The target was a putative stress-induced transcription regulator from Streptomyces, or possibly one domain of it: MPDAAAVRRLRGAVRDVLDSHLEGRSARPTSADDINAAATAAPASPRLVVTADGIRGEERWHTEHGGNAALAAIAAEANGLLADNERLGLLRRCATPTCSMLFLAGNKRRKWCTSNICGNRARVARHYERTHTDGVGGI

The starting design was a 65-residue minibinder: MSFSFEELIEILKILLEDFPKEYVESYIKELEKVYKESKEKGDSEEEIENYIIKLIALGVRNFLS

Computed backbone of the complex, before any changes:
């Protein structure tokens, strides 16, 4: 089990590289180092899978690394996204003002990070504010 | 399970610790459903763990904060 500090370090590194893209700034070098270190700690292997349609390749995560395999998969996803300019161009911030989540907008009209949950939460919060508090000016 | 589904869930809870509890619980329930359905389909533990790892990696890009 990776410790909580390692999990948070990877999260912060991935957020920095994605934010740097959206903000048009350079990512910190330590962020790339942290992502690369996580990937190296539990590397996937290429694997051939024989199916009725032929042979295809896939990446296989190795469970003897424990939870480090999950961190390595997250690091690999971040790397794959950053290496793919088309997908990276779909990266958006959630439209909900209280949400800091990022997402890939497969549909041009998608404005929220999660379809029904985050968008619904924003609508409920806004409705509650209008009906239960006069504190709009205070917040 | 070897390193197990429970360990993956604990990592996810840390990753999403700043998120509303009900969002995190709903996501965990979806992963538990996937795990159960894959077991019923006869997938091996290693195949299921690989699939859940990939789902977590894909889902985390929507929860980075």

The binder's first helix lay against the target's N-terminal region, around Val7, Arg8 and Arg11. Its third helix ran past a target strand at Arg60 and a helix bearing Ile74 and Glu77, while its loops reached the target's Ser100 and Met101. All structures and binding changes here came from a model's predictions, not from measurements. Each variant was built on the best design so far, called the reference.

With F3I, I14L and S65I in place, predicted binding was stronger than for the starting design. The binder shifted, and its terminal Ile65 lay against the target's Arg11, whose long aliphatic stem can accommodate a hydrophobic partner. In the first helix, Leu14 kept the target's Ala4 and Val7 but left Arg8, while near the N-terminus Ile3 gave up the target's Gly67. No change was tested alone, and all were carried forward.

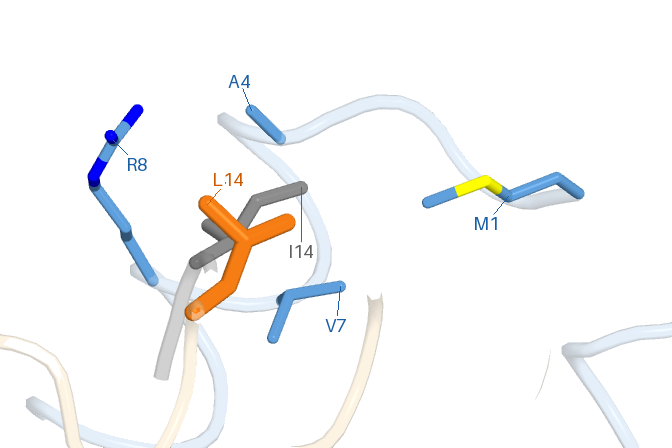
I14L beside the target's Met1, Ala4, Val7 and Arg8, with the old side chain gray, the new one orange and target residues blue. Each close-up shows one of several predicted models, with close polar atoms joined by dashes; the text goes by what most predictions agree on, which may be fewer bonds.

The predicted grip of the E17Y, A57F and F63H variant loosened sharply. Loop residue 17 lost its salt bridges to the target's Arg8 and Arg11, and His63 only brushed Met101, where phenylalanine had packed. In the third helix, Phe57 touched the target's Glu77 instead of Ile74, suggesting that the ring fitted poorly where alanine had sat.

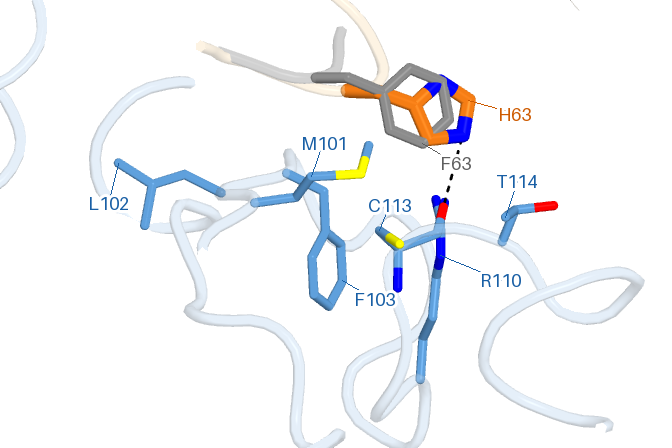
F63H near the target's Met101, Leu102, Arg110 and Cys113.

For the L14M, E22D and E46K variant, computed affinity fell. Met14 retained leucine's packing partners but lost its backbone hydrogen bond to the target's Arg11. Lys46, in the third helix, replaced a salt bridge to the target's Arg60 with a potentially repulsive charge. Asp22 lost contacts that were already marginal.

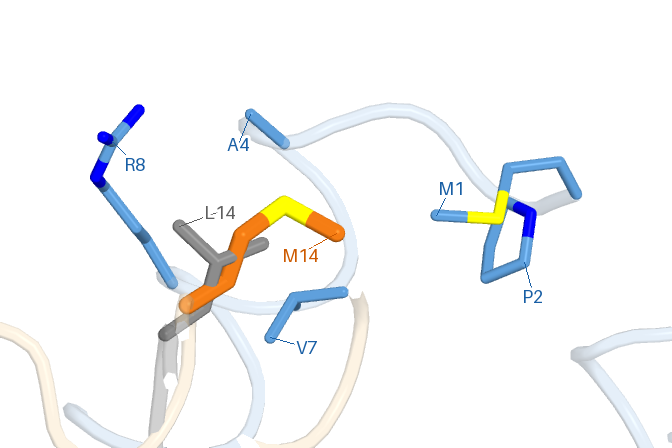
L14M beside the target's Ala4, Val7 and Arg8.

E10F and N62K together made the binder stick more tightly in the model. In the first helix, Glu10 had touched only the target's Met1, whereas Phe10 covered Met1, Pro2 and Ala4. An aromatic ring plausibly suited this nonpolar patch better than a carboxylate. Lys62, like the asparagine before it, hardly reached the target. Both changes entered the reference.

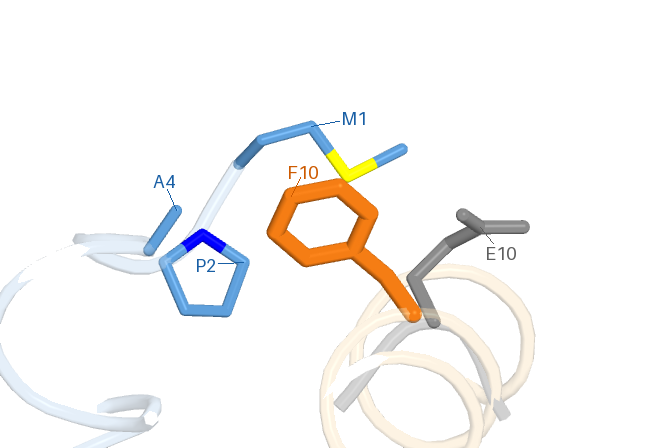
E10F beside the target's Met1, Pro2 and Ala4.

With F19K and E49A, binding was predicted to be stronger than for the reference. Loop residue Lys19 still packed against the target's Met101 and added hydrogen bonds to the side chain and backbone of Ser100. These may have outweighed its proximity to the target's positive Arg15. Ala49 stayed against the target's Thr63 but lost a hydrogen bond to it. Both changes were kept.

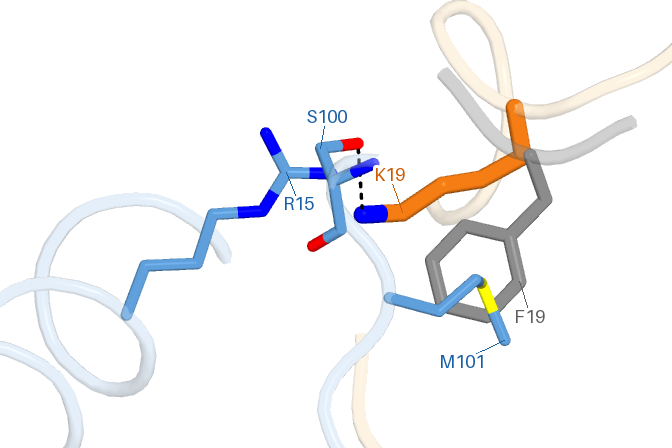
F19K among the target's Arg15, Ser100 and Met101.

The modelled grip of the E46D and N50F variant loosened. Asp46 exchanged the salt bridge to the target's Arg60 for a hydrogen bond to Thr63. Asn50 had hydrogen-bonded to the backbone of the target's Trp61, which a phenyl ring cannot do, and Phe50 lay against Glu58 and Arg60 instead. Leaving that backbone group without its partner may have been costly.

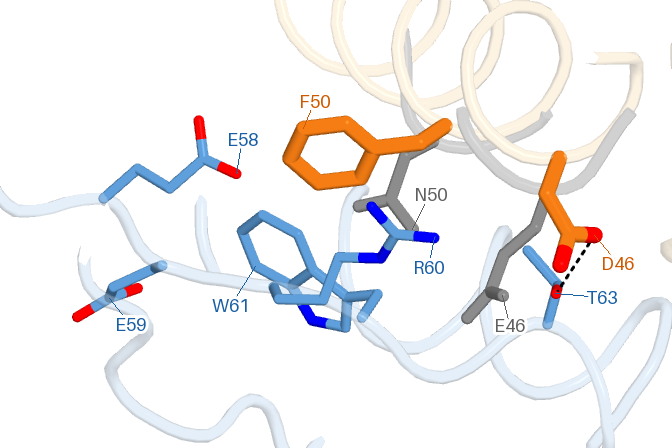
N50F and E46D near the target's Glu58, Arg60, Trp61 and Thr63.

For the E17I, K62Q and F63A variant, predicted affinity rose. Neutral Gln62 hydrogen-bonded to the target's Arg87, a partner lysine would tend to repel. Ala63 settled against the target's Leu104, whereas phenylalanine had by then only grazed the surface. Ile17 packed on the target's Arg11 without glutamate's salt bridges, so losing those bridges was unlikely by itself to explain the E17Y variant. This became the reference.

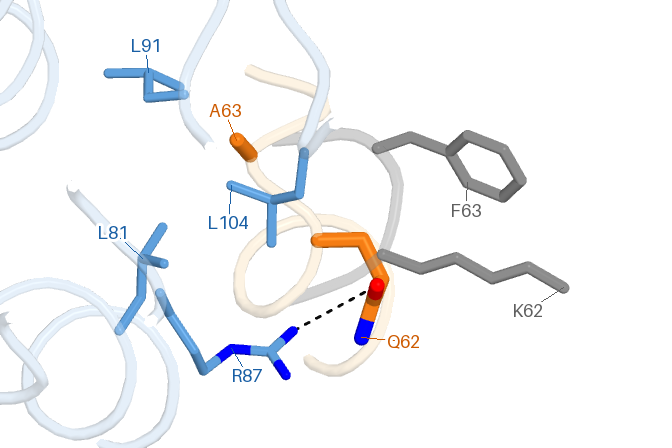
F63A and K62Q near the target's Arg87 and Leu104, with the old binder laid onto the new pose.

I17E, D18E and Y23H made the binder stick less tightly in the prediction. Glu17 regained its salt bridges, but the binder shifted and Glu18 lost a backbone hydrogen bond to the target's Ser100. In the second helix, His23 kept the target's Ile117 but lost Met101. The loss probably reflected poorer seating around this target loop.

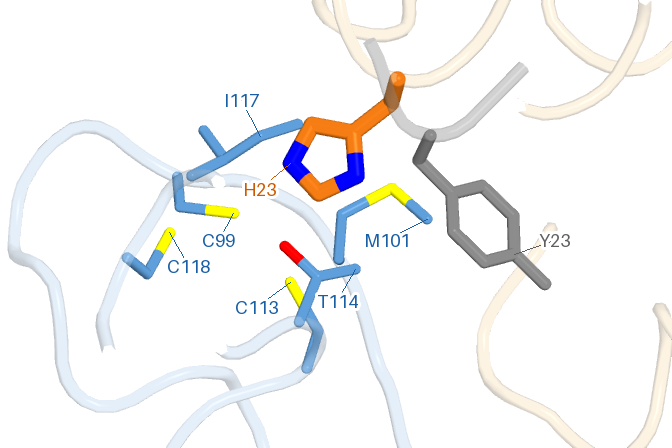
Y23H near the target's Met101, Cys113 and Ile117.

With S2G, I17E and E46D, computed binding was about the same as for the reference, which stayed in place. Gly2 lost serine's hydrogen bond to the target's Thr63, while Asp46 gained one and still paired with Arg60. Glu17 traded packing on the target's Arg11 for a salt bridge to Arg8. Since E46D was tolerated here, N50F became the likelier cause of the earlier loss.

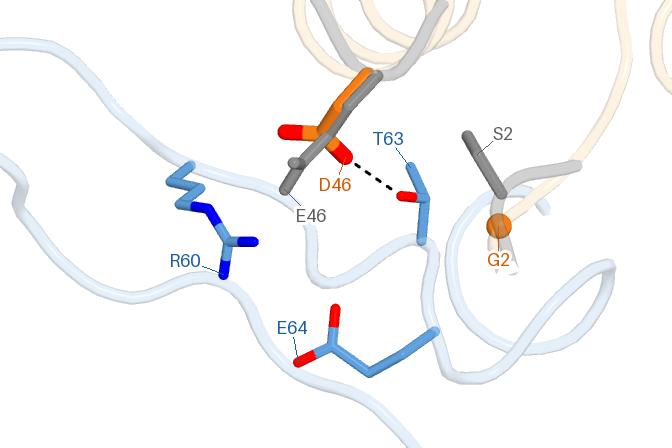
E46D and S2G near the target's Arg60, Thr63 and Glu64.

The expected grip of the L8Q, Y23F and K54W variant loosened drastically. The model could not place the binder reliably, so the new contacts were unknown. Lys54 had hydrogen-bonded to the backbone of the target's Glu59 and packed on Trp61, an arrangement tryptophan might disrupt. Leu8 had scarcely met the target, so glutamine there might instead have disturbed the binder's fold. Phe23 lacked only tyrosine's hydroxyl.

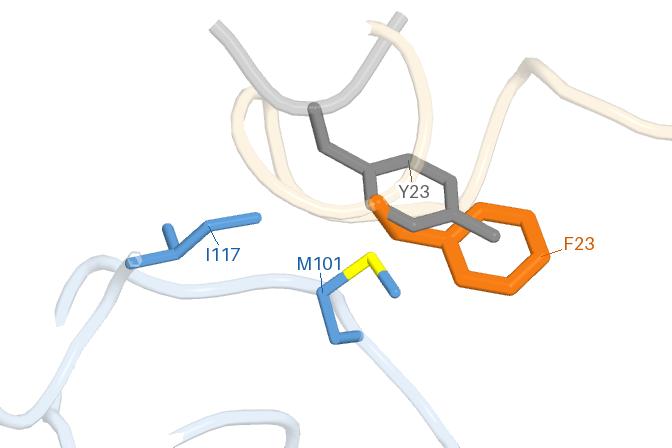
Y23F near the target's Met101 and Ile117, with the variant laid onto the earlier design's pose.

For the E32K, E46D and L64I variant, predicted affinity stayed level. Position 32, in the second helix, had no lasting target contact with either charge. Asp46 again engaged the target's Arg60 and Thr63, while Ile64 lost leucine's packing on Met101. Nothing was carried forward.

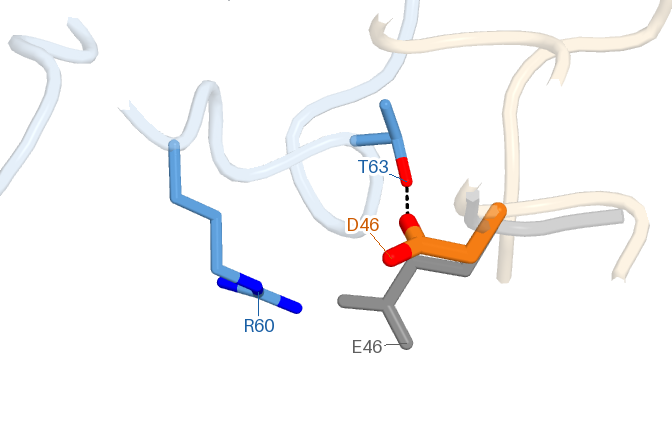
E46D beside the target's Arg60 and Thr63.

Y23H, A49Q and L64I left the binder sticking much as before in the model, and were not kept. His23 held the target's Met101 but lost Ile117, and Ile64 again had no stable contact. Gln49 added a hydrogen bond to the target's Thr63, which may have offset the lost packing.

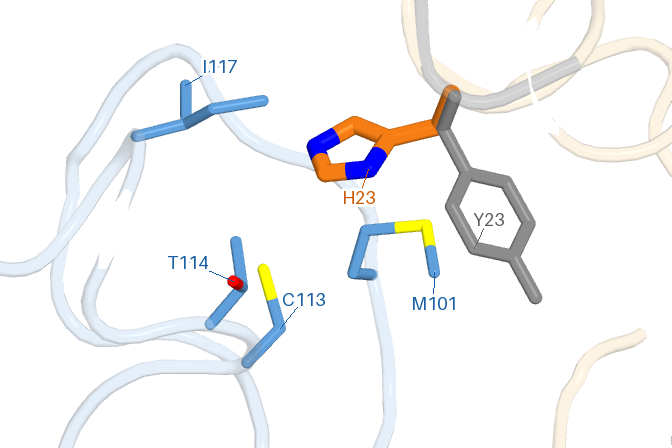
Y23H near the target's Met101 and Ile117.

With S2G, S26F and I48T, predicted binding roughly matched the unchanged reference. Phe26 only skimmed the target's terminal Ile139, and position 48 remained out of contact. Gly2 again gave up the hydrogen bond to the target's Thr63, suggesting that it contributed little.

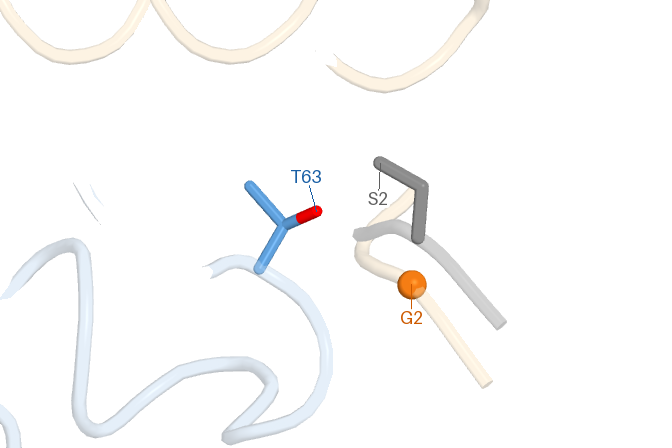
S2G beside the target's Thr63.

The computed grip of the D18E, E46V and E47Y variant neither tightened nor loosened, and the reference stood. Glu18 preserved the salt bridges to the target's Arg11 and Arg15 and, this time, the backbone hydrogen bond to Ser100. Val46 gave up the bridge to the target's Arg60, and Tyr47 found no partner. I17E, D18E and Y23H had now each been tolerated in other company, so their joint loss may have depended on the combination.

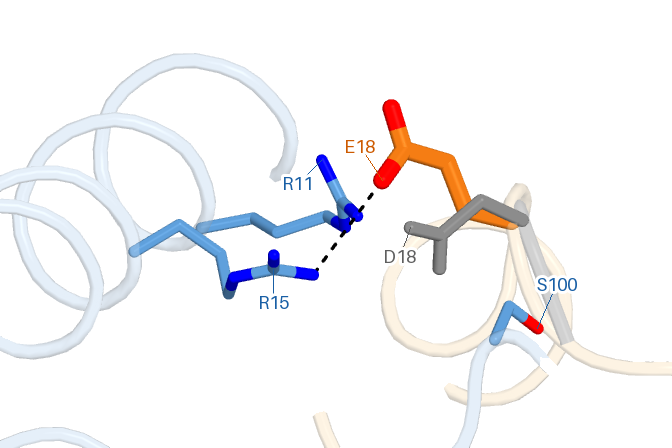
D18E among the target's Arg11, Arg15 and Ser100.

For the S2T and L15F variant, modelled affinity fell. Thr2 kept the hydrogen bond to the target's Thr63. In the first helix, Leu15 had fitted against the target's Val7 and Ile74. Phe15 also reached Leu10 and Arg11, but its backbone hydrogen bond to Arg11 disappeared and the binder shifted. The ring apparently gained contacts at the expense of the surrounding fit.

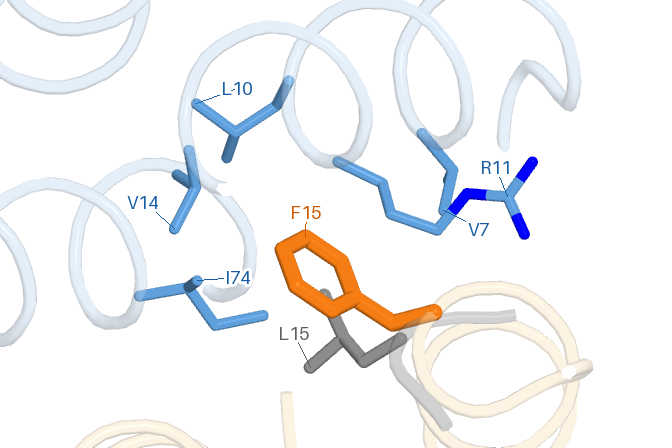
L15F among the target's Val7, Leu10, Arg11 and Ile74.

I11V, Y23F and E46Q left the binder sticking about as tightly in the prediction, and were not adopted. The smaller Val11 still packed on the target's Pro2 and Val7. Phe23 kept the target's Met101 but lost Ile117, and Gln46 formed no salt bridge. Tolerance of Y23F here pointed to L8Q or K54W behind the earlier drastic loss.

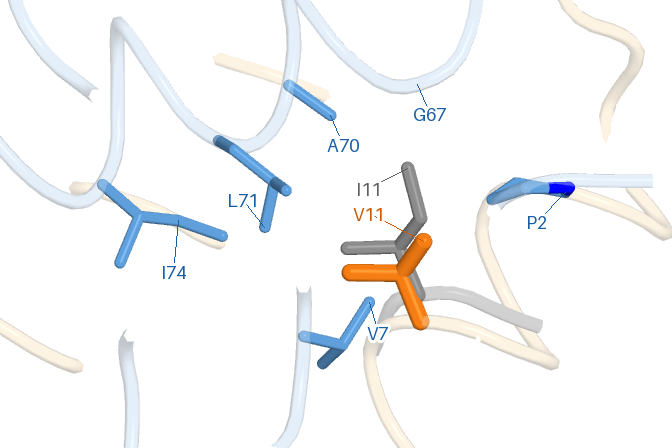
I11V near the target's Pro2, Val7 and Ile74.

With L14F, L15I and Y23W, predicted binding was weaker than for the reference. Phe14 added contact with the target's Arg8, but Ile15 lost the backbone hydrogen bond to Arg11, and Trp23 left Met101 and Ile117 for Ala122. The binder shifted, and its Ile11 came off the target's Val7. The altered shapes probably unsettled the first helix, though no single change could be blamed.

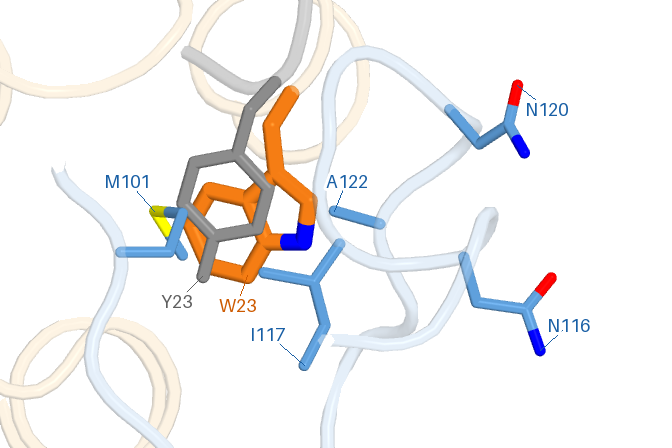
Y23W near the target's Met101, Ile117 and Ala122.

The best design overall, predicted with a confident interface to bind far better than the start, carried F3I, E10F, I14L, E17I, F19K, E49A, N62Q, F63A and S65I: MSISFEELIFILKLLLIDKPKEYVESYIKELEKVYKESKEKGDSEEEIANYIIKLIALGVRQALI

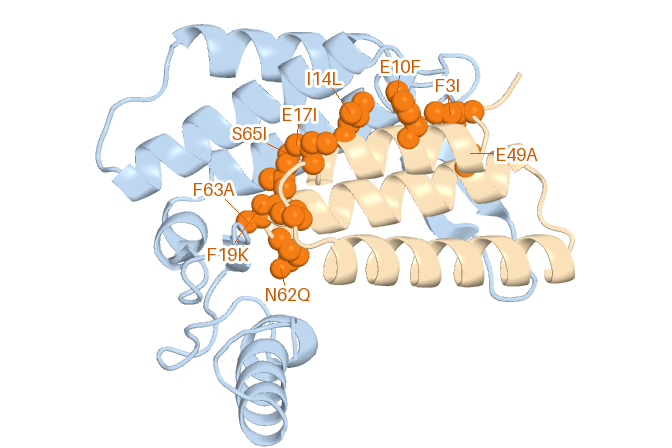
The final complex, with the target pale blue, the binder pale orange and side chains that differ from the start as orange spheres.

Because changes came in groups, the lessons for single positions remained inferences. The predictions favored a closely fitted hydrophobic first helix: Phe10 over the target's Met1, Pro2 and Ala4, isoleucine or valine at 11, and leucines at 14 and 15 against Val7. In the following loop, they favored an acid at 18 for the target's Arg11 and Arg15, and Lys19 for Ser100 and Met101. The third helix did best with Asn50 and Lys54 bonding to the target's backbone, a small Ala57 against Ile74, Arg61 paired with Glu77, and neutral Gln62 facing Arg87. Beyond it, Ala63 suited the target's Leu104, and Ile65 its Arg11.

Binder positions 2, 17, 23, 46 and 64 allowed some variety, and salt bridges from 17 and 46 appeared dispensable. The predictions argued against replacing Leu14 or Leu15, introducing large rings at 50, 54 or 57, or putting tryptophan at 23. They also cautioned against a polar residue at 8 and a lysine at 46, opposite the target's Arg60.